# Binding a strand of bacterial acylphosphatase

An exposed β-strand is an awkward thing for a helix to bind. Its backbone offers hydrogen bonds, but the helix's own backbone is already satisfied, so side chains must supply the partners. On this bacterial acylphosphatase, they must also accommodate an aromatic ring set among acidic and basic groups.

Target sequence: MGGDVKKSVRVLISGRVQGVWFRQSAADRANELGLAGWVRNRYAGEVEGLFEGEENALQKMLEWCERGPPRARVDFVEKSFGEAQGLRPPVTVKESA

Starting binder, an 80-residue minibinder: SMSRGELEARRAEIEGQRAVLREKFNVVLSRLIQQLFENAGSPEAVAAIKQQMEEAKQDAKAEMDKLNAQLDEVEAQLAQ

Folding the sequences together gives this model.
Amino acid sequence: MGGDVKKSVRVLISGRVQGVWFRQSAADRANELGLAGWVRNRYAGEVEGLFEGEENALQKMLEWCERGPPRARVDFVEKSFGEAQGLRPPVTVKESA
Amino acid sequence: SMSRGELEARRAEIEGQRAVLREKFNVVLSRLIQQLFENAGSPEAVAAIKQQMEEAKQDAKAEMDKLNAQLDEVEAQLAQ
């Protein structure tokens, strides 16, 4: 039904978000939600992610990103929505950029 | 000199202020992104909207930096 439509969101997460287990925690949460995609650190200090999947799962993932793991302090989450590219689970951690 | 309870209450207050700022920024940025899509055929409009987005990001960062400095001071006292 309508909840089966795959979507994509790219996020750029700023704050105290590196060195706090953010990438691994985000990948774990996204994989619990059945999402595909990747997460990486940016050299400027952000965490960047691309998540694809069902809209409800993406919304739960975005809610998680606003808090992050316990030691994180998330300042802002910039979001860019788009159509899914057909990525398959699992979400992986990519090299920094 | 604040008690631990007073420091914890201040931390919660600052976190609330950070959440409000985050929501305000999200609303502003979402509106500007929609304007960008609606004006994608005009290079002049695109440039103006991108400039507004940059200004909004700079303003939000400056306000967040002030709140984070206050939070850092409270957390340093809680660690004593």

All structures and outcomes here are model predictions, and experiments might show different effects on binding.

Two binder helices lie against the target strand that carries Arg73, Val74, Asp75, Phe76 and Glu78. Each round makes a pair of replacements in the binder and is compared with the reference, the best design so far.

## Along the strand, from Arg73 to Glu78

Round 1 combines Arg18→Lys with Ala60→Phe and scores far below the starting design. In the binder's first helix, Arg18 rests against target Arg73 despite their like charges, hydrogen-bonds to the Val74 backbone and forms a salt bridge with Asp75. Ala60, in the second helix, touches target Phe76. The variant has no reliable predicted binding mode. Lysine keeps the charge without arginine's flat, branched head, but either replacement could be responsible.

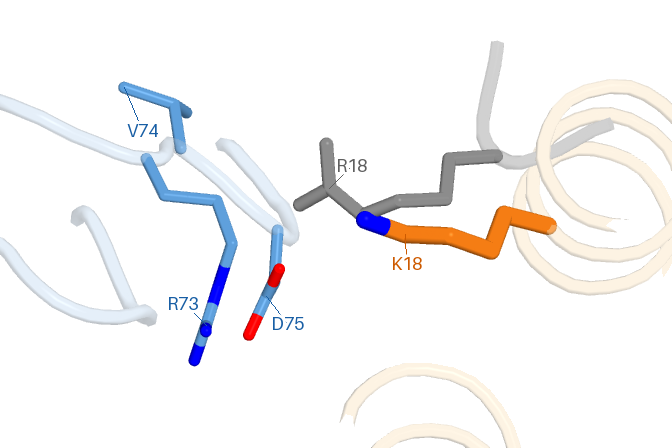
Arg18→Lys beside target Arg73, Val74 and Asp75, with the old side chain gray, the new one orange and target residues blue. Only one of the repeated predictions is pictured each time, with dashes for its possible hydrogen bonds; the discussion ignores those that don't recur across predictions.

Round 2, Met53→Lys with Lys57→Arg, scores above the reference and takes its place. Both lie in the second helix. Arg57 keeps the salt bridge that lysine made with target Glu78, while position 53 has no stable contact before or after. Arginine may pair better with the carboxylate, though the contacts show no clear cause.

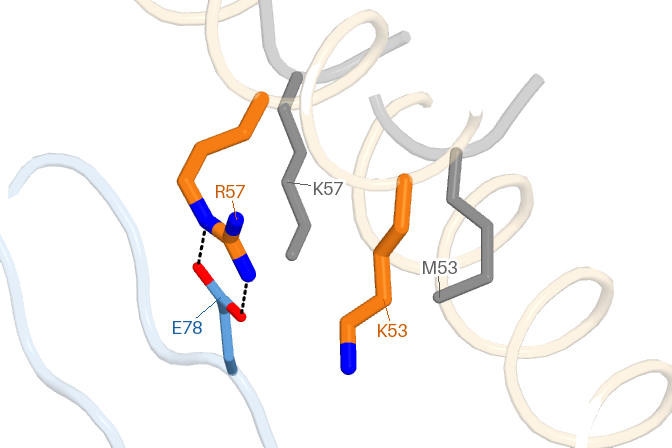
Lys57→Arg and Met53→Lys, shown with target Glu78.

In round 3, Arg18→Tyr and Phe25→Met score far below the new reference. Phe25, in the first helix, had lain against target Phe76 and Glu78. Methionine keeps that position hydrophobic, but tyrosine cannot reproduce the salt bridge from Arg18 to target Asp75, and the binder finds no dependable placement.

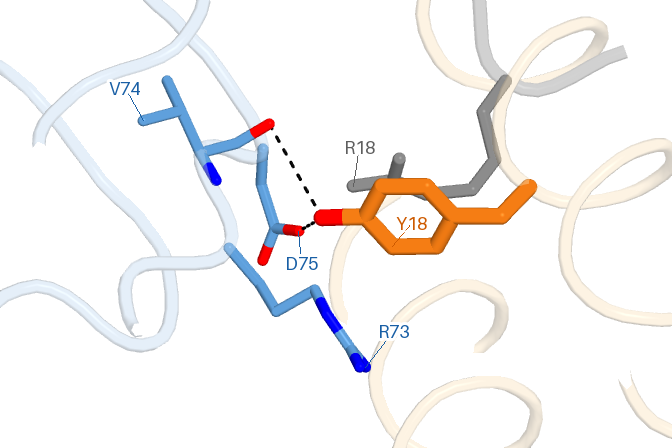
Arg18→Tyr near target Arg73, Val74 and Asp75.

Arg18→Met and Leu29→Tyr, in round 4, also score far below the reference. Methionine has length but no donor for the target's Val74 backbone, and tyrosine adds bulk where Leu29 met target Glu78. The complex is too uncertain for new contacts to be read.

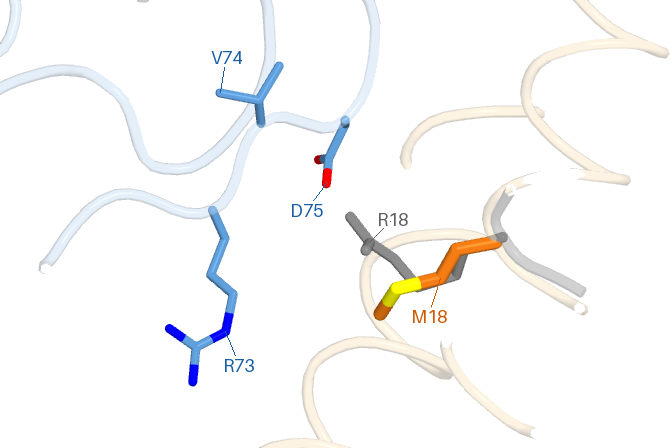
Arg18→Met with target Arg73, Val74 and Asp75.

## Around target Asp75 and Phe76

Round 5 pairs Arg22→Glu with Met64→Leu and scores far below the reference. Binder Arg22 had hydrogen-bonded to the target's Val74 backbone and, like Met64 from the other helix, leaned on Asp75 and Phe76. No credible pose remains. Glutamate removes a donor and brings negative charge toward Asp75, a plausible penalty, although leucine may contribute.

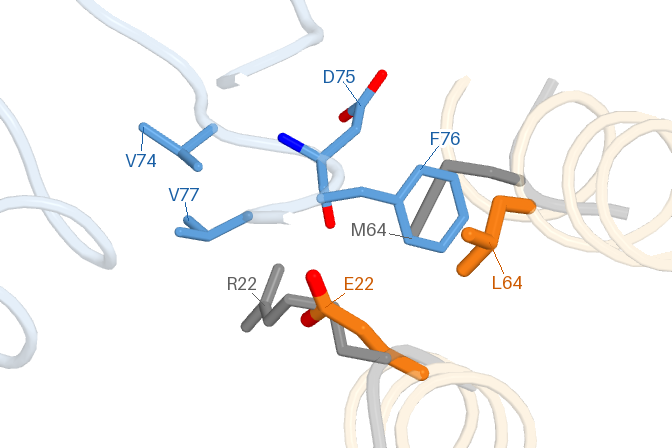
Arg22→Glu and Met64→Leu, superposed on the earlier design's pose, with target Val74, Asp75, Phe76 and Val77.

With Arg18→Gln and Ala60→Lys, round 6 scores far below the reference too. Glutamine can donate hydrogen bonds but is shorter than arginine and neutral, while lysine puts a charge where alanine touched the target's Phe76 ring. Either could explain why the binder no longer docks convincingly.

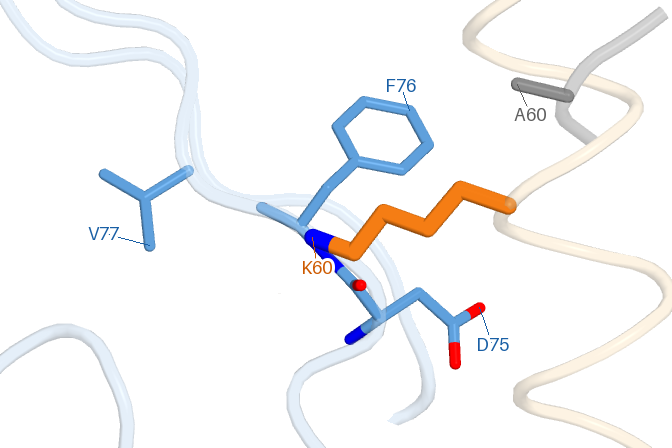
Ala60→Lys beside target Asp75, Phe76 and Val77.

Round 7 introduces Leu21→Ala and Phe25→Asp, and the design scores far below the reference. Both first-helix residues had covered target Phe76, and neither successor holds a lasting contact. Binder Met64 also leaves the ring. Binder Asn26 gains hydrogen bonds to target Glu66 and the Val77 backbone, and Ile33 reaches target Glu78, but these evidently do not compensate.

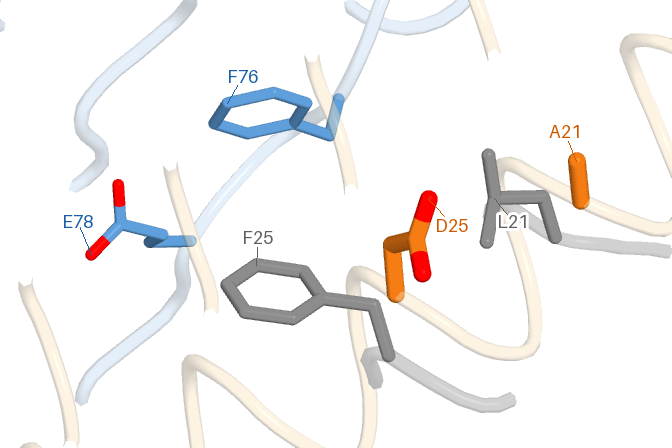
Phe25→Asp and Leu21→Ala with target Phe76 and Glu78.

Round 8 takes Leu21→Ala with Phe25→Leu and scores about level with the reference, which stays. Ala21 only grazes target Phe76, but Leu25 still sits on the ring, and binder Arg57 now lies against target Glu78. Since this design differs from the last only at position 25, aspartate accounts for the gap between them. The likely need is a nonpolar surface against Phe76, aromatic or otherwise.

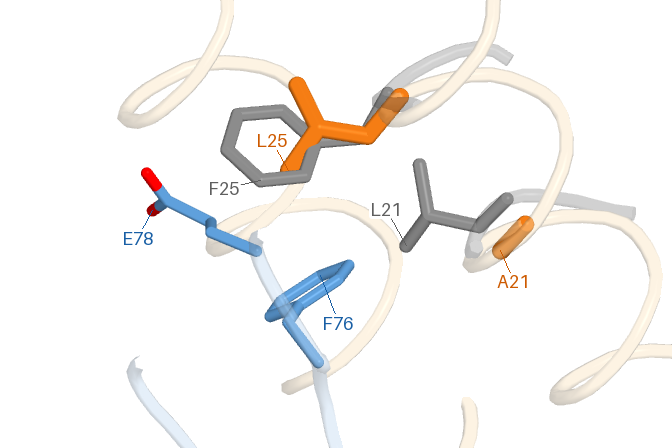
Phe25→Leu and Leu21→Ala with target Phe76 and Glu78.

Arg22→Met with Met64→Val leaves round 9 scoring far below the reference. Methionine cannot donate Arg22's hydrogen bond to the target backbone, and valine is short and β-branched where Met64 reached target Asp75 and Phe76. The binder's position becomes uncertain even without an added acid, though the two effects cannot be separated.

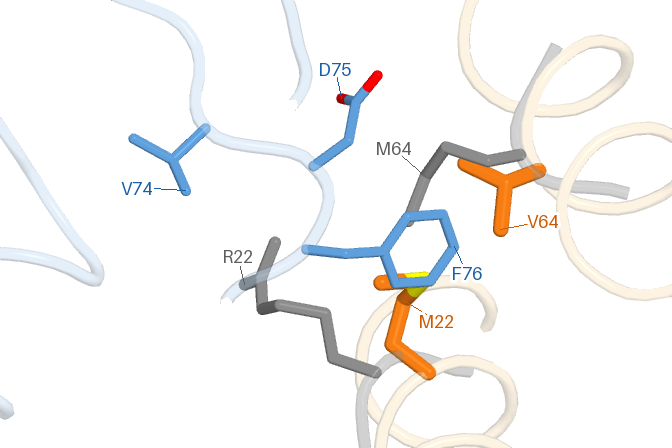
Arg22→Met and Met64→Val, overlaid on the earlier design's pose, with target Val74, Asp75 and Phe76.

## The rim and the strand beside it

Round 10, Ile33→Ala with Lys61→Met, scores below the reference. Binder Ile33 had only brushed target Lys79, and alanine loses that touch. Met61 skims target Phe76 much as lysine did. Such small changes in contact do not explain the decline.

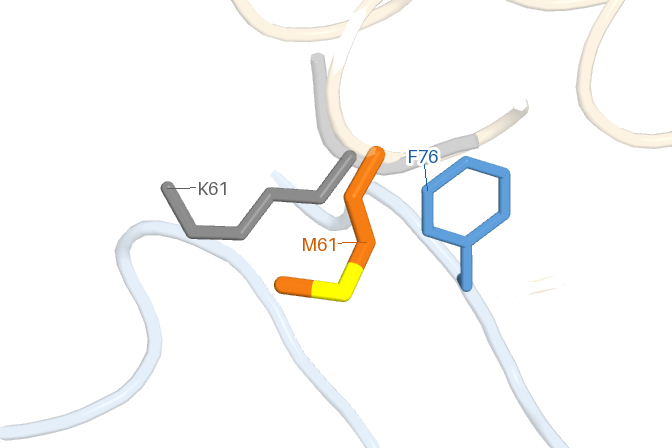
Lys61→Met near target Phe76.

In round 11, Arg18→Tyr and Arg57→Thr together score far below the reference. They remove the binder's salt bridges to target Asp75 and Glu78 respectively, and no trustworthy complex emerges. Tyrosine at 18 has now fared poorly with different partners, which casts suspicion on it without clearing threonine.

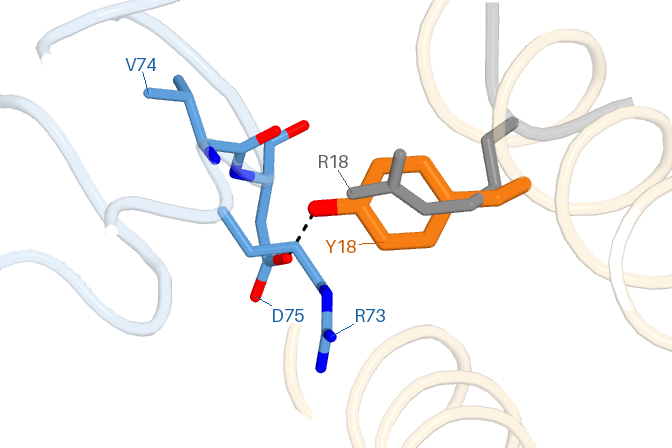
Arg18→Tyr facing target Arg73, Val74 and Asp75.

Round 12 makes Phe25→Tyr and Phe37→Ile, and scores much the same as the reference, which is retained. Tyr25 preserves the packing against target Phe76 and Glu78 and adds a hydrogen bond to Glu78, but binder Arg57 loses its salt bridge to that residue. The exchange may simply balance. Position 37 has no persistent target contact in either form.

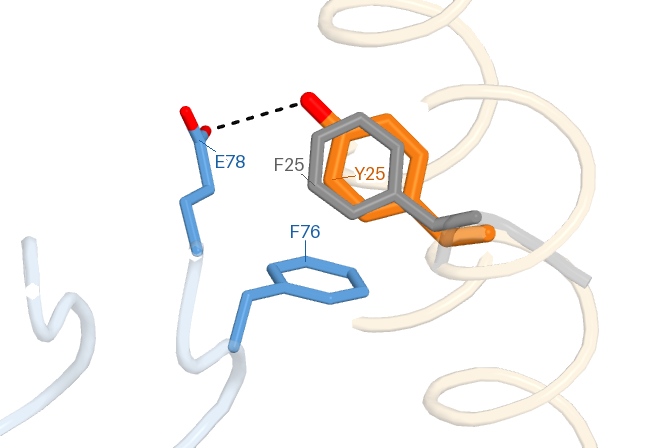
Phe25→Tyr with target Phe76 and Glu78.

## Where both helices meet the strand

Arg22→Tyr and Phe25→Asp make up round 13, which scores far below the reference. Tyrosine replaces a flexible, charged donor to the target's Val74 backbone with a rigid ring, and the pose is left unresolved. Aspartate at 25 was already costly beside target Phe76, so this says little about tyrosine alone.

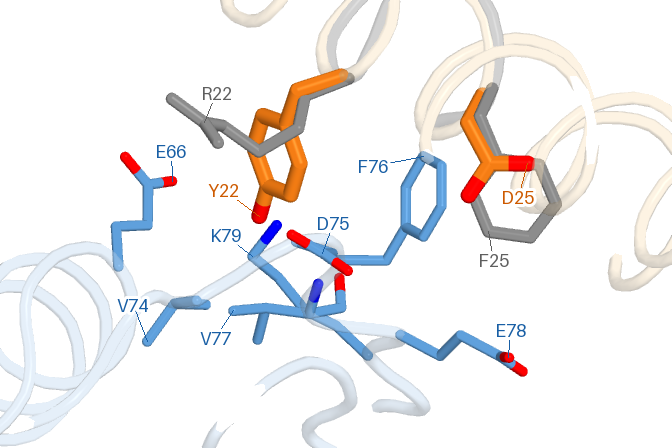
Arg22→Tyr and Phe25→Asp, superposed on the earlier design's pose, with target Glu66 and Val74 through Lys79.

Round 14 joins Arg18→Phe to Phe25→Met and scores far below the reference. Phenylalanine could in principle stack on target Arg73, but it offers neither a donor for the Val74 backbone nor a charge for Asp75. As with the tyrosine and methionine of round 3, no convincing binding mode is predicted.

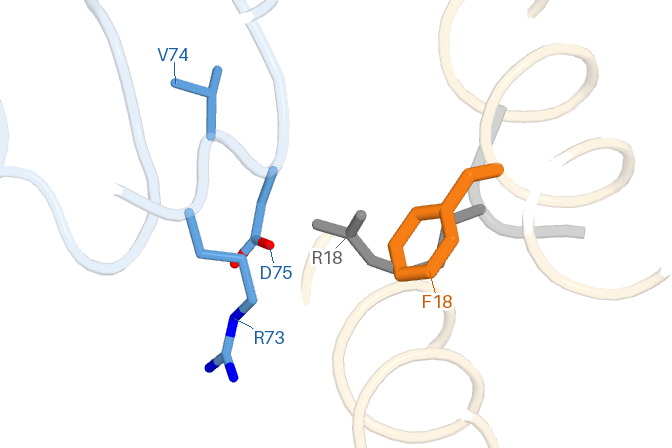
Arg18→Phe beside target Arg73, Val74 and Asp75.

With Lys50→Glu and Ala60→Phe, round 15 scores above the reference and becomes the new one. Position 50 makes no steady contact either way, whereas Phe60 extends alanine's contact with target Phe76 to include Asp75. The binder regroups around Phe76: Asn26 and Leu29 move onto it, while Leu21 and Met64 come away. Phe25 also leaves target Glu78.

The larger side chain plausibly fills space better, although Glu50 may share the credit. Phe60 was also present in round 1, so Lys18 now looks the likelier cause of that result.

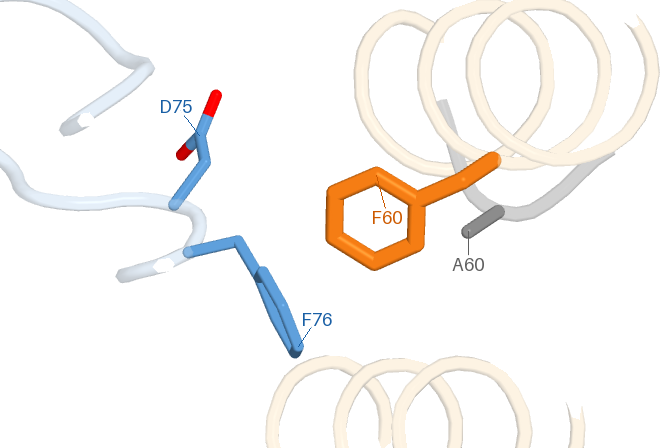
Ala60→Phe with target Asp75 and Phe76.

Round 16, Arg22→Ile with Leu71→Gln, scores far below this reference and yields no reliable pose. Here binder Arg22 had lain along target Asp75 and Phe76, while Leu71 had only a glancing contact with target Arg73. Losing arginine's reach and charge seems the more probable cause, though it is not isolated.

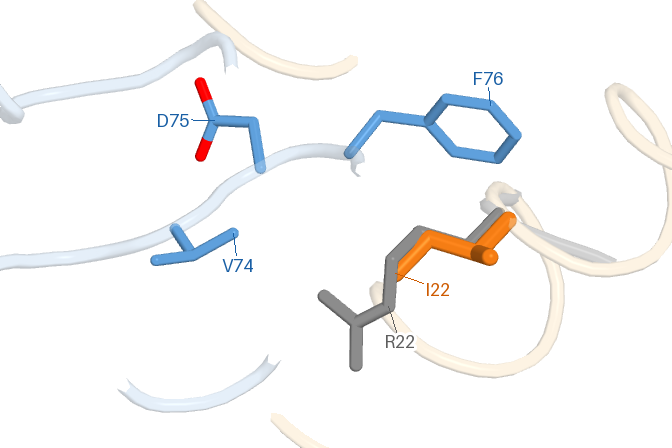
Arg22→Ile, overlaid on the earlier design's pose, with target Val74, Asp75 and Phe76.

In round 17, Arg57→Pro and Phe60→Tyr score above the reference, and both are kept. Pro57 still touches target Glu78, without the salt bridge, and Tyr60 stays on target Phe76 while leaving Asp75. Binder Arg22, Asn26 and Leu29 move off Phe76: Arg22 gains a salt bridge and Asn26 a hydrogen bond to target Glu66, and Leu29 meets target Lys79. Proline usually disturbs a helix and might permit this shift, but neither replacement can be credited alone.

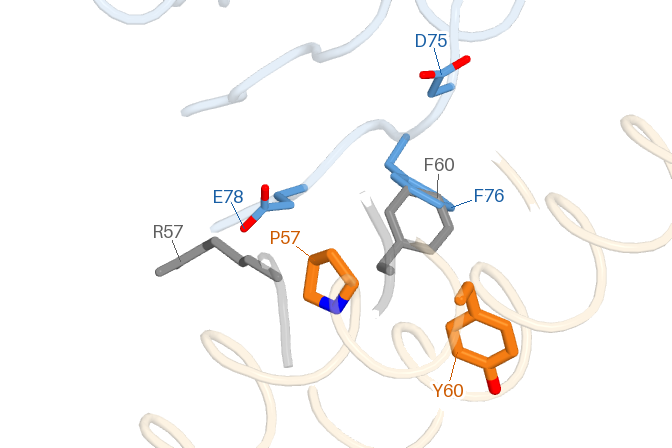
Phe60→Tyr and Arg57→Pro with target Asp75, Phe76 and Glu78.

## The whole interface

The round 17 design is the best overall and scores far above the start, with a confidently predicted interface. It carries Lys50→Glu, Met53→Lys, Lys57→Pro and Ala60→Tyr.

Final sequence: SMSRGELEARRAEIEGQRAVLREKFNVVLSRLIQQLFENAGSPEAVAAIEQQKEEAPQDYKAEMDKLNAQLDEVEAQLAQ

In this model, binder Lys53 hydrogen-bonds to target Ser80 and the Lys79 backbone, Ile33 rests on target Phe81, and Met64 lies against target Asp75 and Phe76. Binder Glu75 forms a salt bridge with target Arg16.

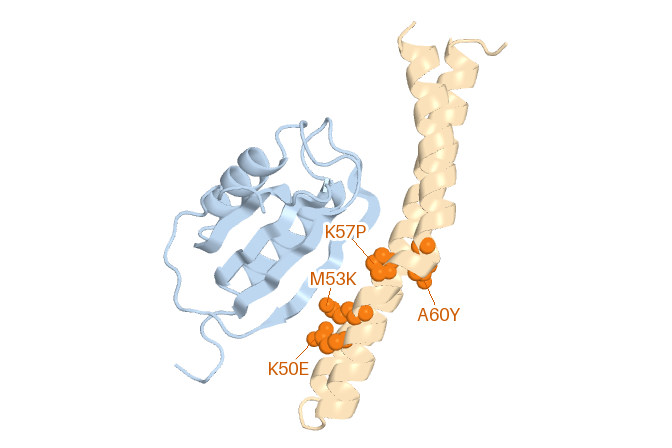
The final complex, with the target pale blue, the binder pale orange and side chains that differ from the start as orange spheres.

The predictions favor arginine at binder positions 18 and 22, where long, charged donors reach the target's strand backbone and its acids, Asp75 and Glu66. Every variant lacking either arginine loses its predicted pose, although each carries a second replacement. Binder Asn68 and Asp72, never varied, complement target Asp75 and Arg73.

Around target Phe76, the models favor nonpolar cover: phenylalanine, leucine or tyrosine at binder position 25, an aromatic ring at 60, and Met64 alongside. A salt bridge to target Glu78 appears dispensable, and the proline at 57 is supported only together with Tyr60. The changes to avoid, on these predictions, are giving up Arg18 or Arg22, even for lysine at 18, and placing aspartate at 25 against the target's ring.